Target, a bacterial RelE/StbE family mRNA interferase toxin from a type II toxin-antitoxin system: MKIDFDRTFNKAYKKRIFQNAKLVANTRNKIALFKENRYHPLLNDHALEGKLSHLRAFSVTGDFRIVYYPVSEDHVLFLDIGTHNQVY

Starting antibody Fv, with heavy (HC) and light (LC) chains each numbered sequentially: VH: EVQLVESGGGLVQPGGSLRLSCAASGFTDDDDDINWVRQAPGKGLEWVGEIMDDFEDTTTHYAESVKGRFTISRDDSKNSLYLQMNSLKTEDTAVYYCARLGDDDGDDEDPDEDDDPWGQGTTVTVSS VL: DIVMTQTPLSLSVTPGQPASISCKSSQSLIYFSYSTRLNWVLQKPGQSPQRLIYEFHKRLSGVPDRFSGSGSGTDFTLKISRVEAEDVGVYYCMQDFYLYTFGQGTKLEIK

Predicted complex (target, then binder):
Amino acid sequence: MKIDFDRTFNKAYKKRIFQNAKLVANTRNKIALFKENRYHPLLNDHALEGKLSHLRAFSVTGDFRIVYYPVSEDHVLFLDIGTHNQVY
Amino acid sequence: EVQLVESGGGLVQPGGSLRLSCAASGFTDDDDDINWVRQAPGKGLEWVGEIMDDFEDTTTHYAESVKGRFTISRDDSKNSLYLQMNSLKTEDTAVYYCARLGDDDGDDEDPDEDDDPWGQGTTVTVSS
Amino acid sequence: DIVMTQTPLSLSVTPGQPASISCKSSQSLIYFSYSTRLNWVLQKPGQSPQRLIYEFHKRLSGVPDRFSGSGSGTDFTLKISRVEAEDVGVYYCMQDFYLYTFGQGTKLEIK
């Protein structure tokens, strides 16, 4: 699984996640799980609706999630990370 | 104000190497995404590659036409980007620009976000 | 990879007349926040390129309001309501949804 990171994801990560060691650890653990099996039940991976149906999201912890674009079968682009209200 | 100046272009034989430089000034944000773009004589614009900070490290991306032959690097102490071009081909002949292509997600009312700098370009000619 | 296709590839326009350039992407450019990652870039003769439009419809500062962008997730249009001599050059659409891809360019000339 190849993961690329959009500049918007990098900014969101630095502002919302990086300063909290528990969120950093949770994010790293969920990204590792996503690389191993992106459809693992703990991720609750799902397509977004409507005009965003080309995008997907999975859970990091609690109300935090990662929004991504599936470039191909084994290649994804991470677009944003944050709580439900921050990413939607 | 942000300014970008390219240098290092010249005439080189096929199979040769060149290193281009992009001197950046006026940057206040370490996260800026600087790109190399080229334009062959009489042709359109072609993206070459980028260097950016990401999630945990610094990442580079390349167009398929140059992947494996070109390498982008950065020296933050000199505010400079480099494009190392190896195994050059005649189709690499172009004017090479460094440029900021994508906006940061700033407010629309920020006058500094209206500056979209491209360098003046440096010419690379690959010819026998 | 995201392919950007422009039509027409050249235009010859009488001053004061409208111009319209179409750009189609091979996939949706709608970003997760309902932002659309489509840009219009102009390269005037002998000059470096400059961006005119970002987020498919937003003008950069200093761009005249006779330039307007519109579109959907895959189909985009740049319109110039009344072409002026200074508008001569090559217009490119560019996606910044995933990496960067330019269209082929549309050369605008004055008759």

All structures and binding changes here are computed predictions, unconfirmed by measurement.

## Variant 1

Does the LC Y31F + LC S33Q variant show enhanced predicted affinity over the starting design?

Result: Yes, enhanced, and it becomes the template for further mutations. Without the hydroxyl, LC F31 loses hydrogen bonds to target D6, T8 and the L79 backbone, but packs against all three residues. LC position 33 makes no lasting contact before or after. Neither mutation can be credited alone.

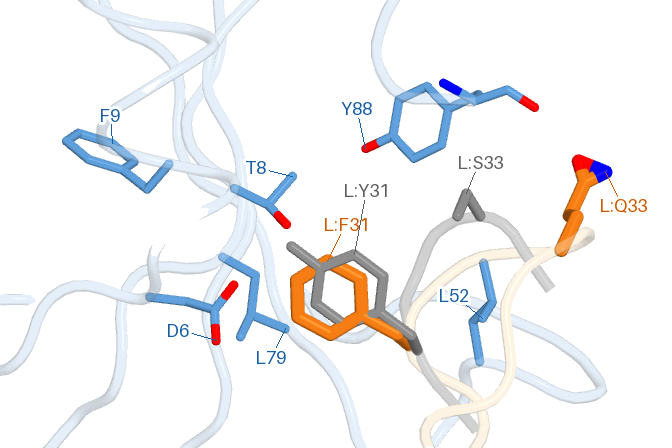
LC Y31F + LC S33Q, with old side chains gray, new ones orange, and target residues including D6, T8 and L79 blue. Throughout, dashed lines are the polar contacts of just the one model drawn; the description keeps to bonds found in a majority of the models.

## Variant 2

Is predicted binding better after HC M52W, or not?

Result: Not. It is far worse. HC M52 rests against target R7, whereas the variant has no reliable pose. There are thus no new contacts to explain why tryptophan fares badly in this template.

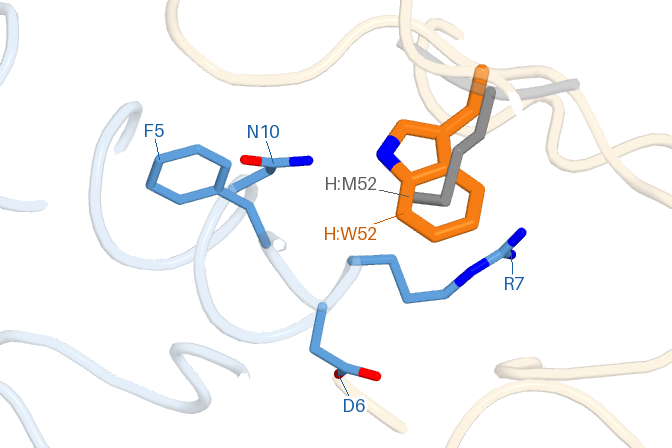
HC M52W near target F5, D6, R7 and N10.

## Variant 3

Should LC R37N be considered a predicted downgrade from the template?

Result: Yes, a large one. LC R37 forms a salt bridge with target D6 and a hydrogen bond with target T8, despite the like charge of target R7 nearby. The variant cannot be placed confidently; asparagine, short and neutral, probably cannot replace those bonds.

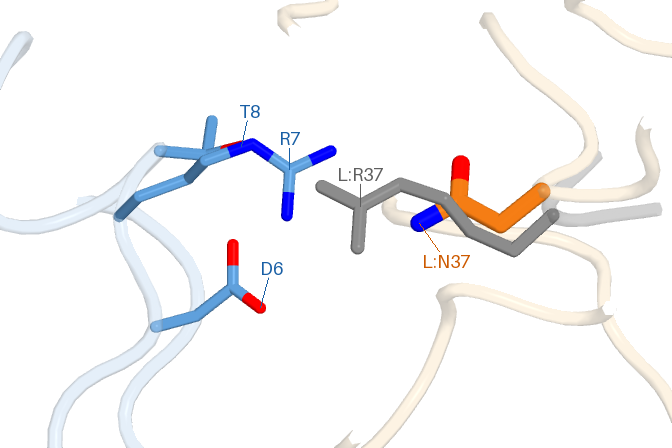
LC R37N beside target D6, R7 and T8.

## Variant 4

What does HC D105S + LC Y98G do to predicted affinity?

Result: Reduces it. Glycine gives up LC Y98's hydrogen bonds to target D4 and H75 and its packing against target V71 and L77. HC position 105 trades a faint touch on target K11 for a hydrogen bond to target R16. The pose shifts, exchanging other polar contacts, and the losses apparently outweigh the gains.

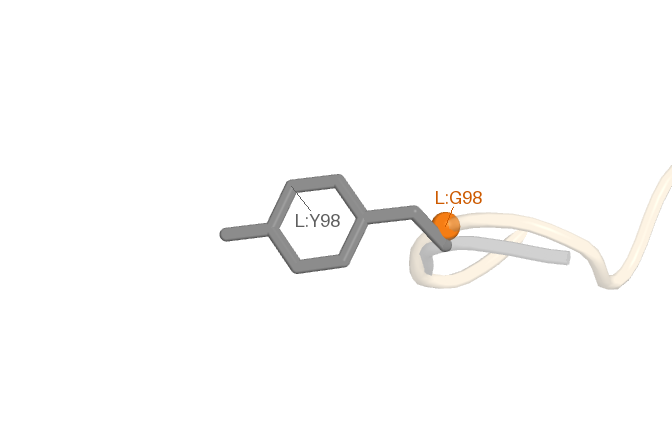
LC Y98G, with the old binder laid onto the new pose.

## Variant 5

How does LC D96Q alter modelled recognition of the target?

Result: Recognition worsens. This CDR-L3 position loses its salt bridge to target R7. HC D33 pairs with that arginine instead, but seemingly does not make up for the lost charge.

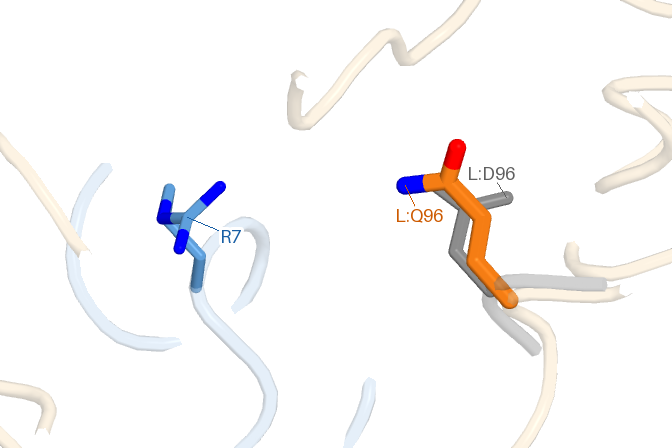
LC D96Q beside target R7.

## Variant 6

Does HC D104W enhance predicted affinity over the template?

Result: No, it diminishes it. The CDR-H3 aspartate only grazes target R7 and K11, and tryptophan finds no stable partner. A bulky aromatic may be poorly suited to these charged surroundings.

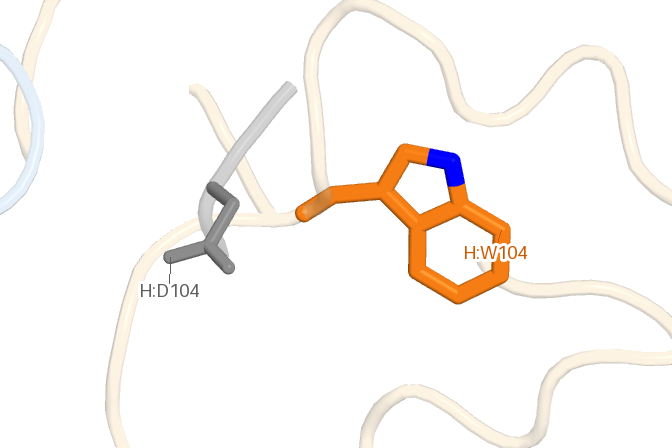
HC D104W, with the old binder superimposed on the new pose.

## Variant 7

Is binding expected to be better after LC R37F, or not?

Result: Not. It is much worse, with no dependable pose. Phenylalanine can supply neither the salt bridge to target D6 nor the hydrogen bond to target T8. Together with LC R37N, this suggests that arginine's charge and reach matter.

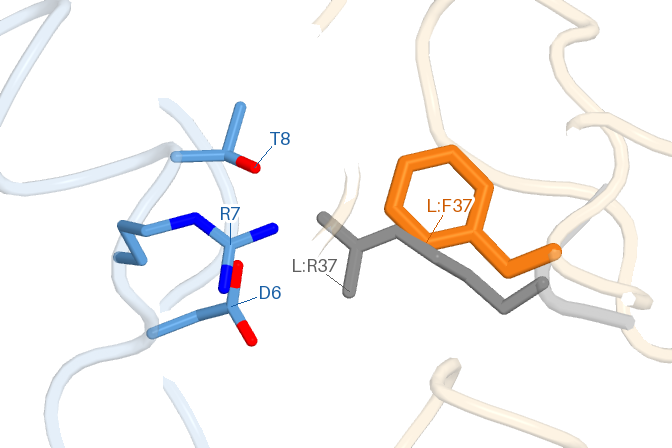
LC R37F near target D6, R7 and T8.

## Variant 8

Is HC D105Y + LC Y98M predicted to be a downgrade?

Result: Yes, a downgrade. Methionine keeps none of LC Y98's hold on target D4, V71, H75 and L77. HC Y105 merely brushes target T8, K11 and R16, where aspartate brushed K11. The binder shifts and loses further hydrogen bonds to target D4, H54 and Y69. Either mutation could be responsible.

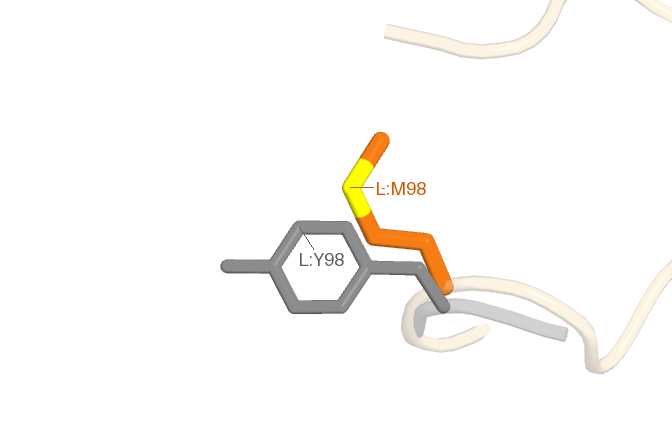
LC Y98M, with the old binder overlaid on the new pose.

## Variant 9

What does HC D31Y + HC D54I do to computed affinity?

Result: Lowers it. HC position 31 has no persistent contact with either side chain, and HC position 54 lies against target F5 with both. The contacts do not explain the drop.

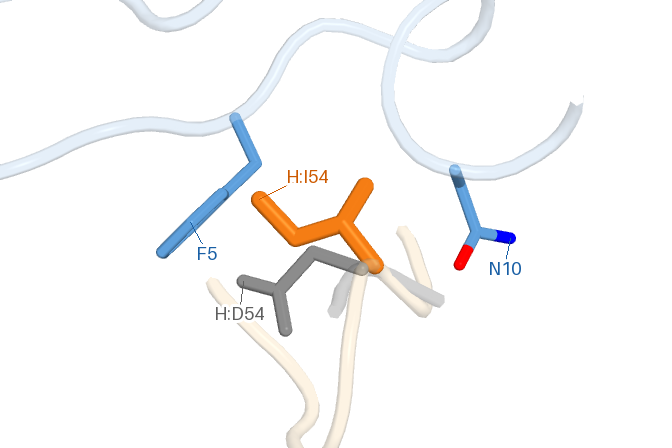
HC D54I near target F5 and N10.

## Variant 10

How does LC F31W alter predicted recognition?

Result: Recognition worsens. Tryptophan keeps the packing against target D6 and L79 but loses target T8. The larger ring probably fits this spot less closely.

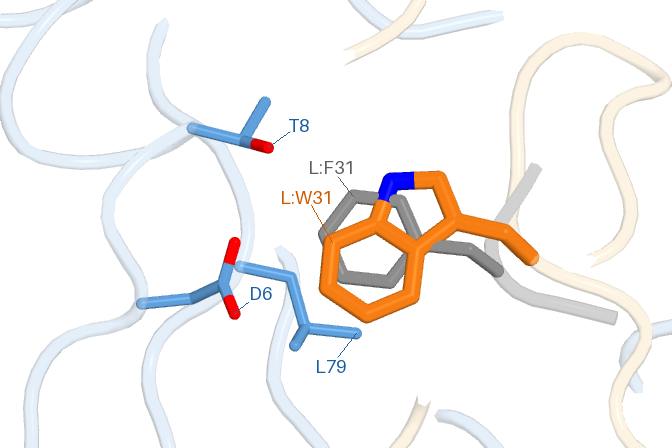
LC F31W with target D6, T8 and L79.

## Variant 11

Does HC M52G + HC D104Y show enhanced predicted affinity?

Result: No, diminished. Glycine removes the packing against target R7, and tyrosine loses aspartate's faint contact with target R7 and K11. LC F32 gains contact with target L79, but HC D103 comes near the like-charged target D6. Lost packing and repulsion may both contribute.

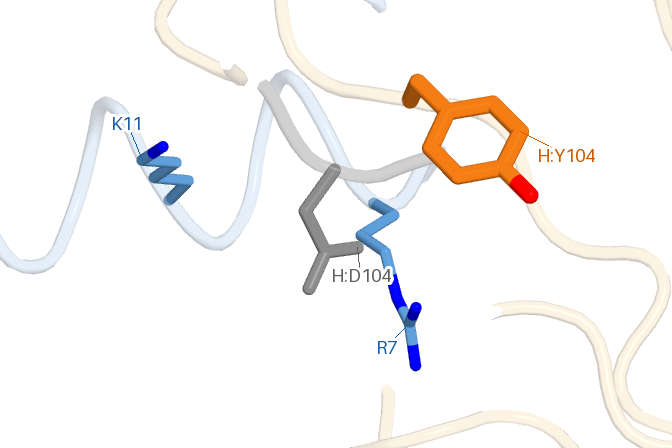
HC D104Y with target R7 and K11.

## Variant 12

Is modelled binding better after LC F32T, or not?

Result: Better, yes, by a wide margin, and this becomes the template. LC F32 lay against target V67 and D80, while threonine only skims target L52 and D80. Neighbouring LC Q33 now packs against target Y88. Shedding the ring may let CDR-L1 settle more comfortably.

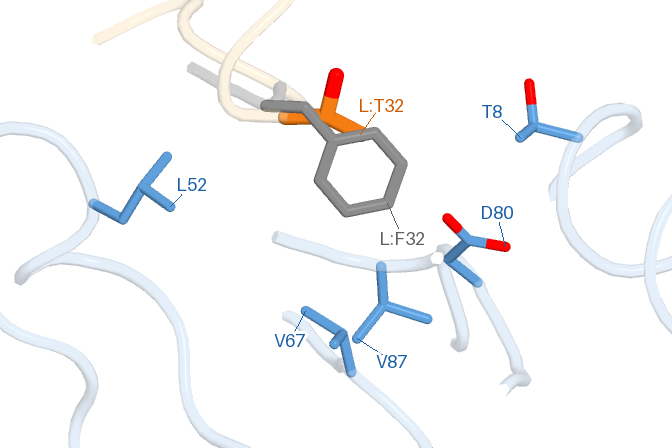
LC F32T among target T8, L52, V67, D80 and V87.

## Variant 13

Should HC M52W + LC Y34G count as a predicted downgrade?

Result: No, an upgrade, and both mutations join the template. HC M52 had only glancing contacts here, whereas tryptophan packs against target F5, R7 and N10. LC position 34 has no steady contact either way, but LC T32 now lies against target V67 and L79 and hydrogen-bonds to target D80, while LC Q33 leaves target Y88.

HC M52W alone was strongly disfavored in variant 2, so context appears to matter. The smaller LC residues at 32, 34 or both may permit a fit that accommodates the ring.

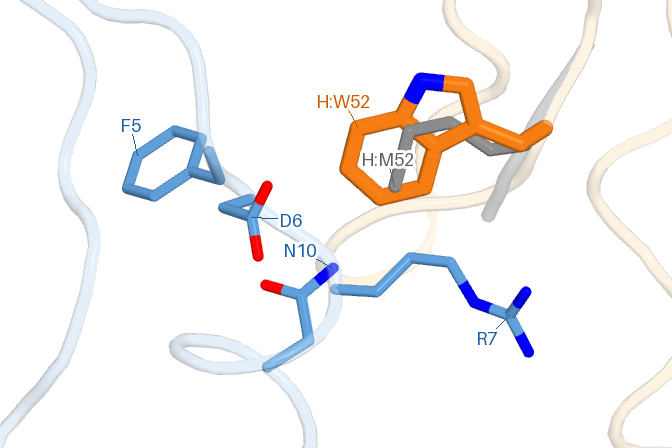
HC M52W with target F5, D6, R7 and N10.

## Variant 14

What does HC D115P + LC Y98G do to expected affinity?

Result: Reduces it. LC Y98's packing against target V71 and L77 dwindles to a light touch on L77. HC position 115 has no lasting contact before or after. Losing the ring is a plausible cause, though proline could also reshape CDR-H3.

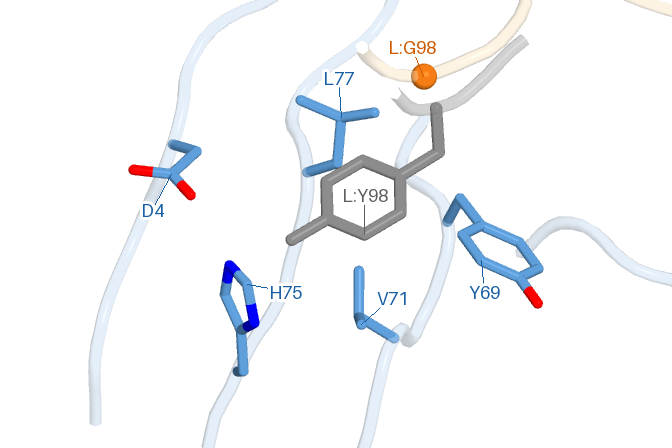
LC Y98G near target D4, V71, H75 and L77.

## Variant 15

How does HC D104N alter computed recognition?

Result: Recognition is essentially unchanged, and the template stays. Only a marginal contact with target K11 disappears. The charge seems dispensable here, suggesting that bulk was the earlier difficulty with tryptophan at this position.

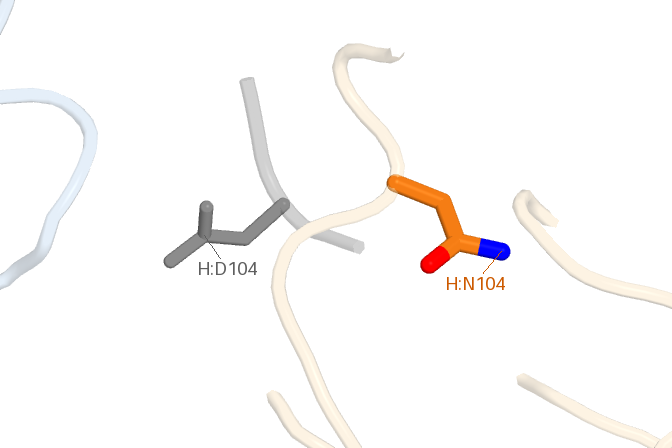
HC D104N, with the old binder laid onto the new pose.

## Variant 16

Does HC D53L + LC I30E show enhanced predicted affinity?

Result: No, comparable, so neither mutation is kept. LC E30 preserves isoleucine's packing against target K51 and its backbone hydrogen bond to target H54, which may explain the tolerance. HC position 53 loses only a slight touch on target N10. Elsewhere, HC F55 gains target K14 and LC T32 loses target L79.

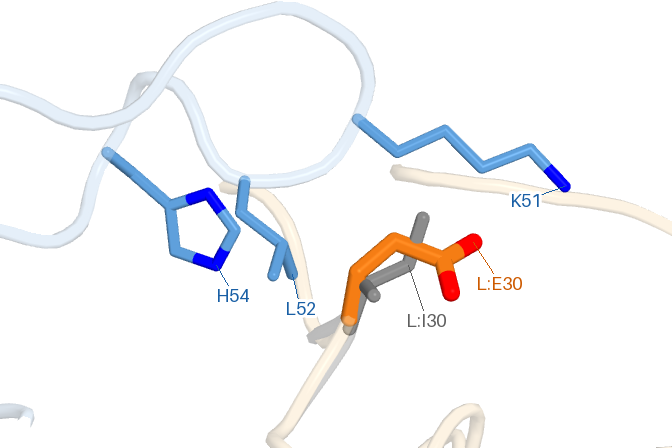
LC I30E beside target K51, L52 and H54.

## Variant 17

Is predicted binding better after LC F31L + LC T32V, or not?

Result: Not. It is far worse. Leucine retains target L79 but loses target D6 and T8. Valine resembles threonine in size but lacks its hydroxyl, and loses both the hydrogen bond to target D80 and the packing against target L79. LC Q33 swaps a backbone hydrogen bond with target V87 for a bond to the backbone of target Q86, and HC W52 loses target N10. The two mutations' shares cannot be separated.

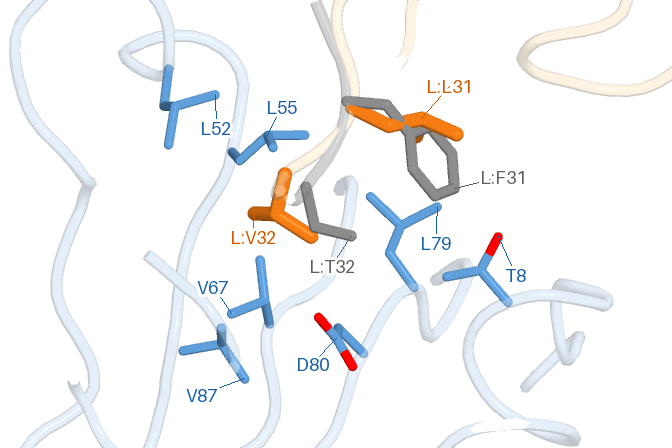
LC F31L + LC T32V among target T8, V67, L79, D80 and V87.

## What the target wants

The best design is variant 13, predicted to bind far better than the start. It carries HC M52W + LC Y31F + LC F32T + LC S33Q + LC Y34G.

Final sequence: VH: EVQLVESGGGLVQPGGSLRLSCAASGFTDDDDDINWVRQAPGKGLEWVGEIWDDFEDTTTHYAESVKGRFTISRDDSKNSLYLQMNSLKTEDTAVYYCARLGDDDGDDEDPDEDDDPWGQGTTVTVSS VL: DIVMTQTPLSLSVTPGQPASISCKSSQSLIFTQGSTRLNWVLQKPGQSPQRLIYEFHKRLSGVPDRFSGSGSGTDFTLKISRVEAEDVGVYYCMQDFYLYTFGQGTKLEIK

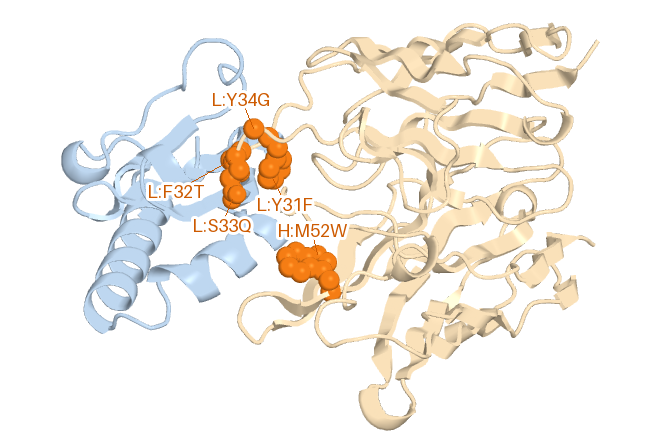
The final complex, with the target pale blue, the binder pale orange, and side chains that differ from the start as orange spheres.

In CDR-L1, the predictions favor phenylalanine at LC 31 against target D6, T8 and L79, a small hydroxyl-bearing residue at LC 32 by target D80, and arginine at LC 37 for target D6. LC Q33 hydrogen-bonds to target D80 and V87, although neither it nor LC G34 is tested alone. In CDR-L3, they favor aspartate at LC 96 and tyrosine at LC 98 over target V71 and L77, the latter judged only from paired mutations.

On the HC, they favor aromatic packing around target F5, with HC W52 accepted only alongside the slimmer CDR-L1. HC F55 covers target F5, F9 and Y13, and LC F97 covers target H54, L55 and Y69, though neither is varied.

The predictions disfavor replacing LC R37, neutralizing LC D96, removing the LC Y98 ring, and placing tryptophan at LC 31 or a bulky aromatic at LC 32 or HC 104.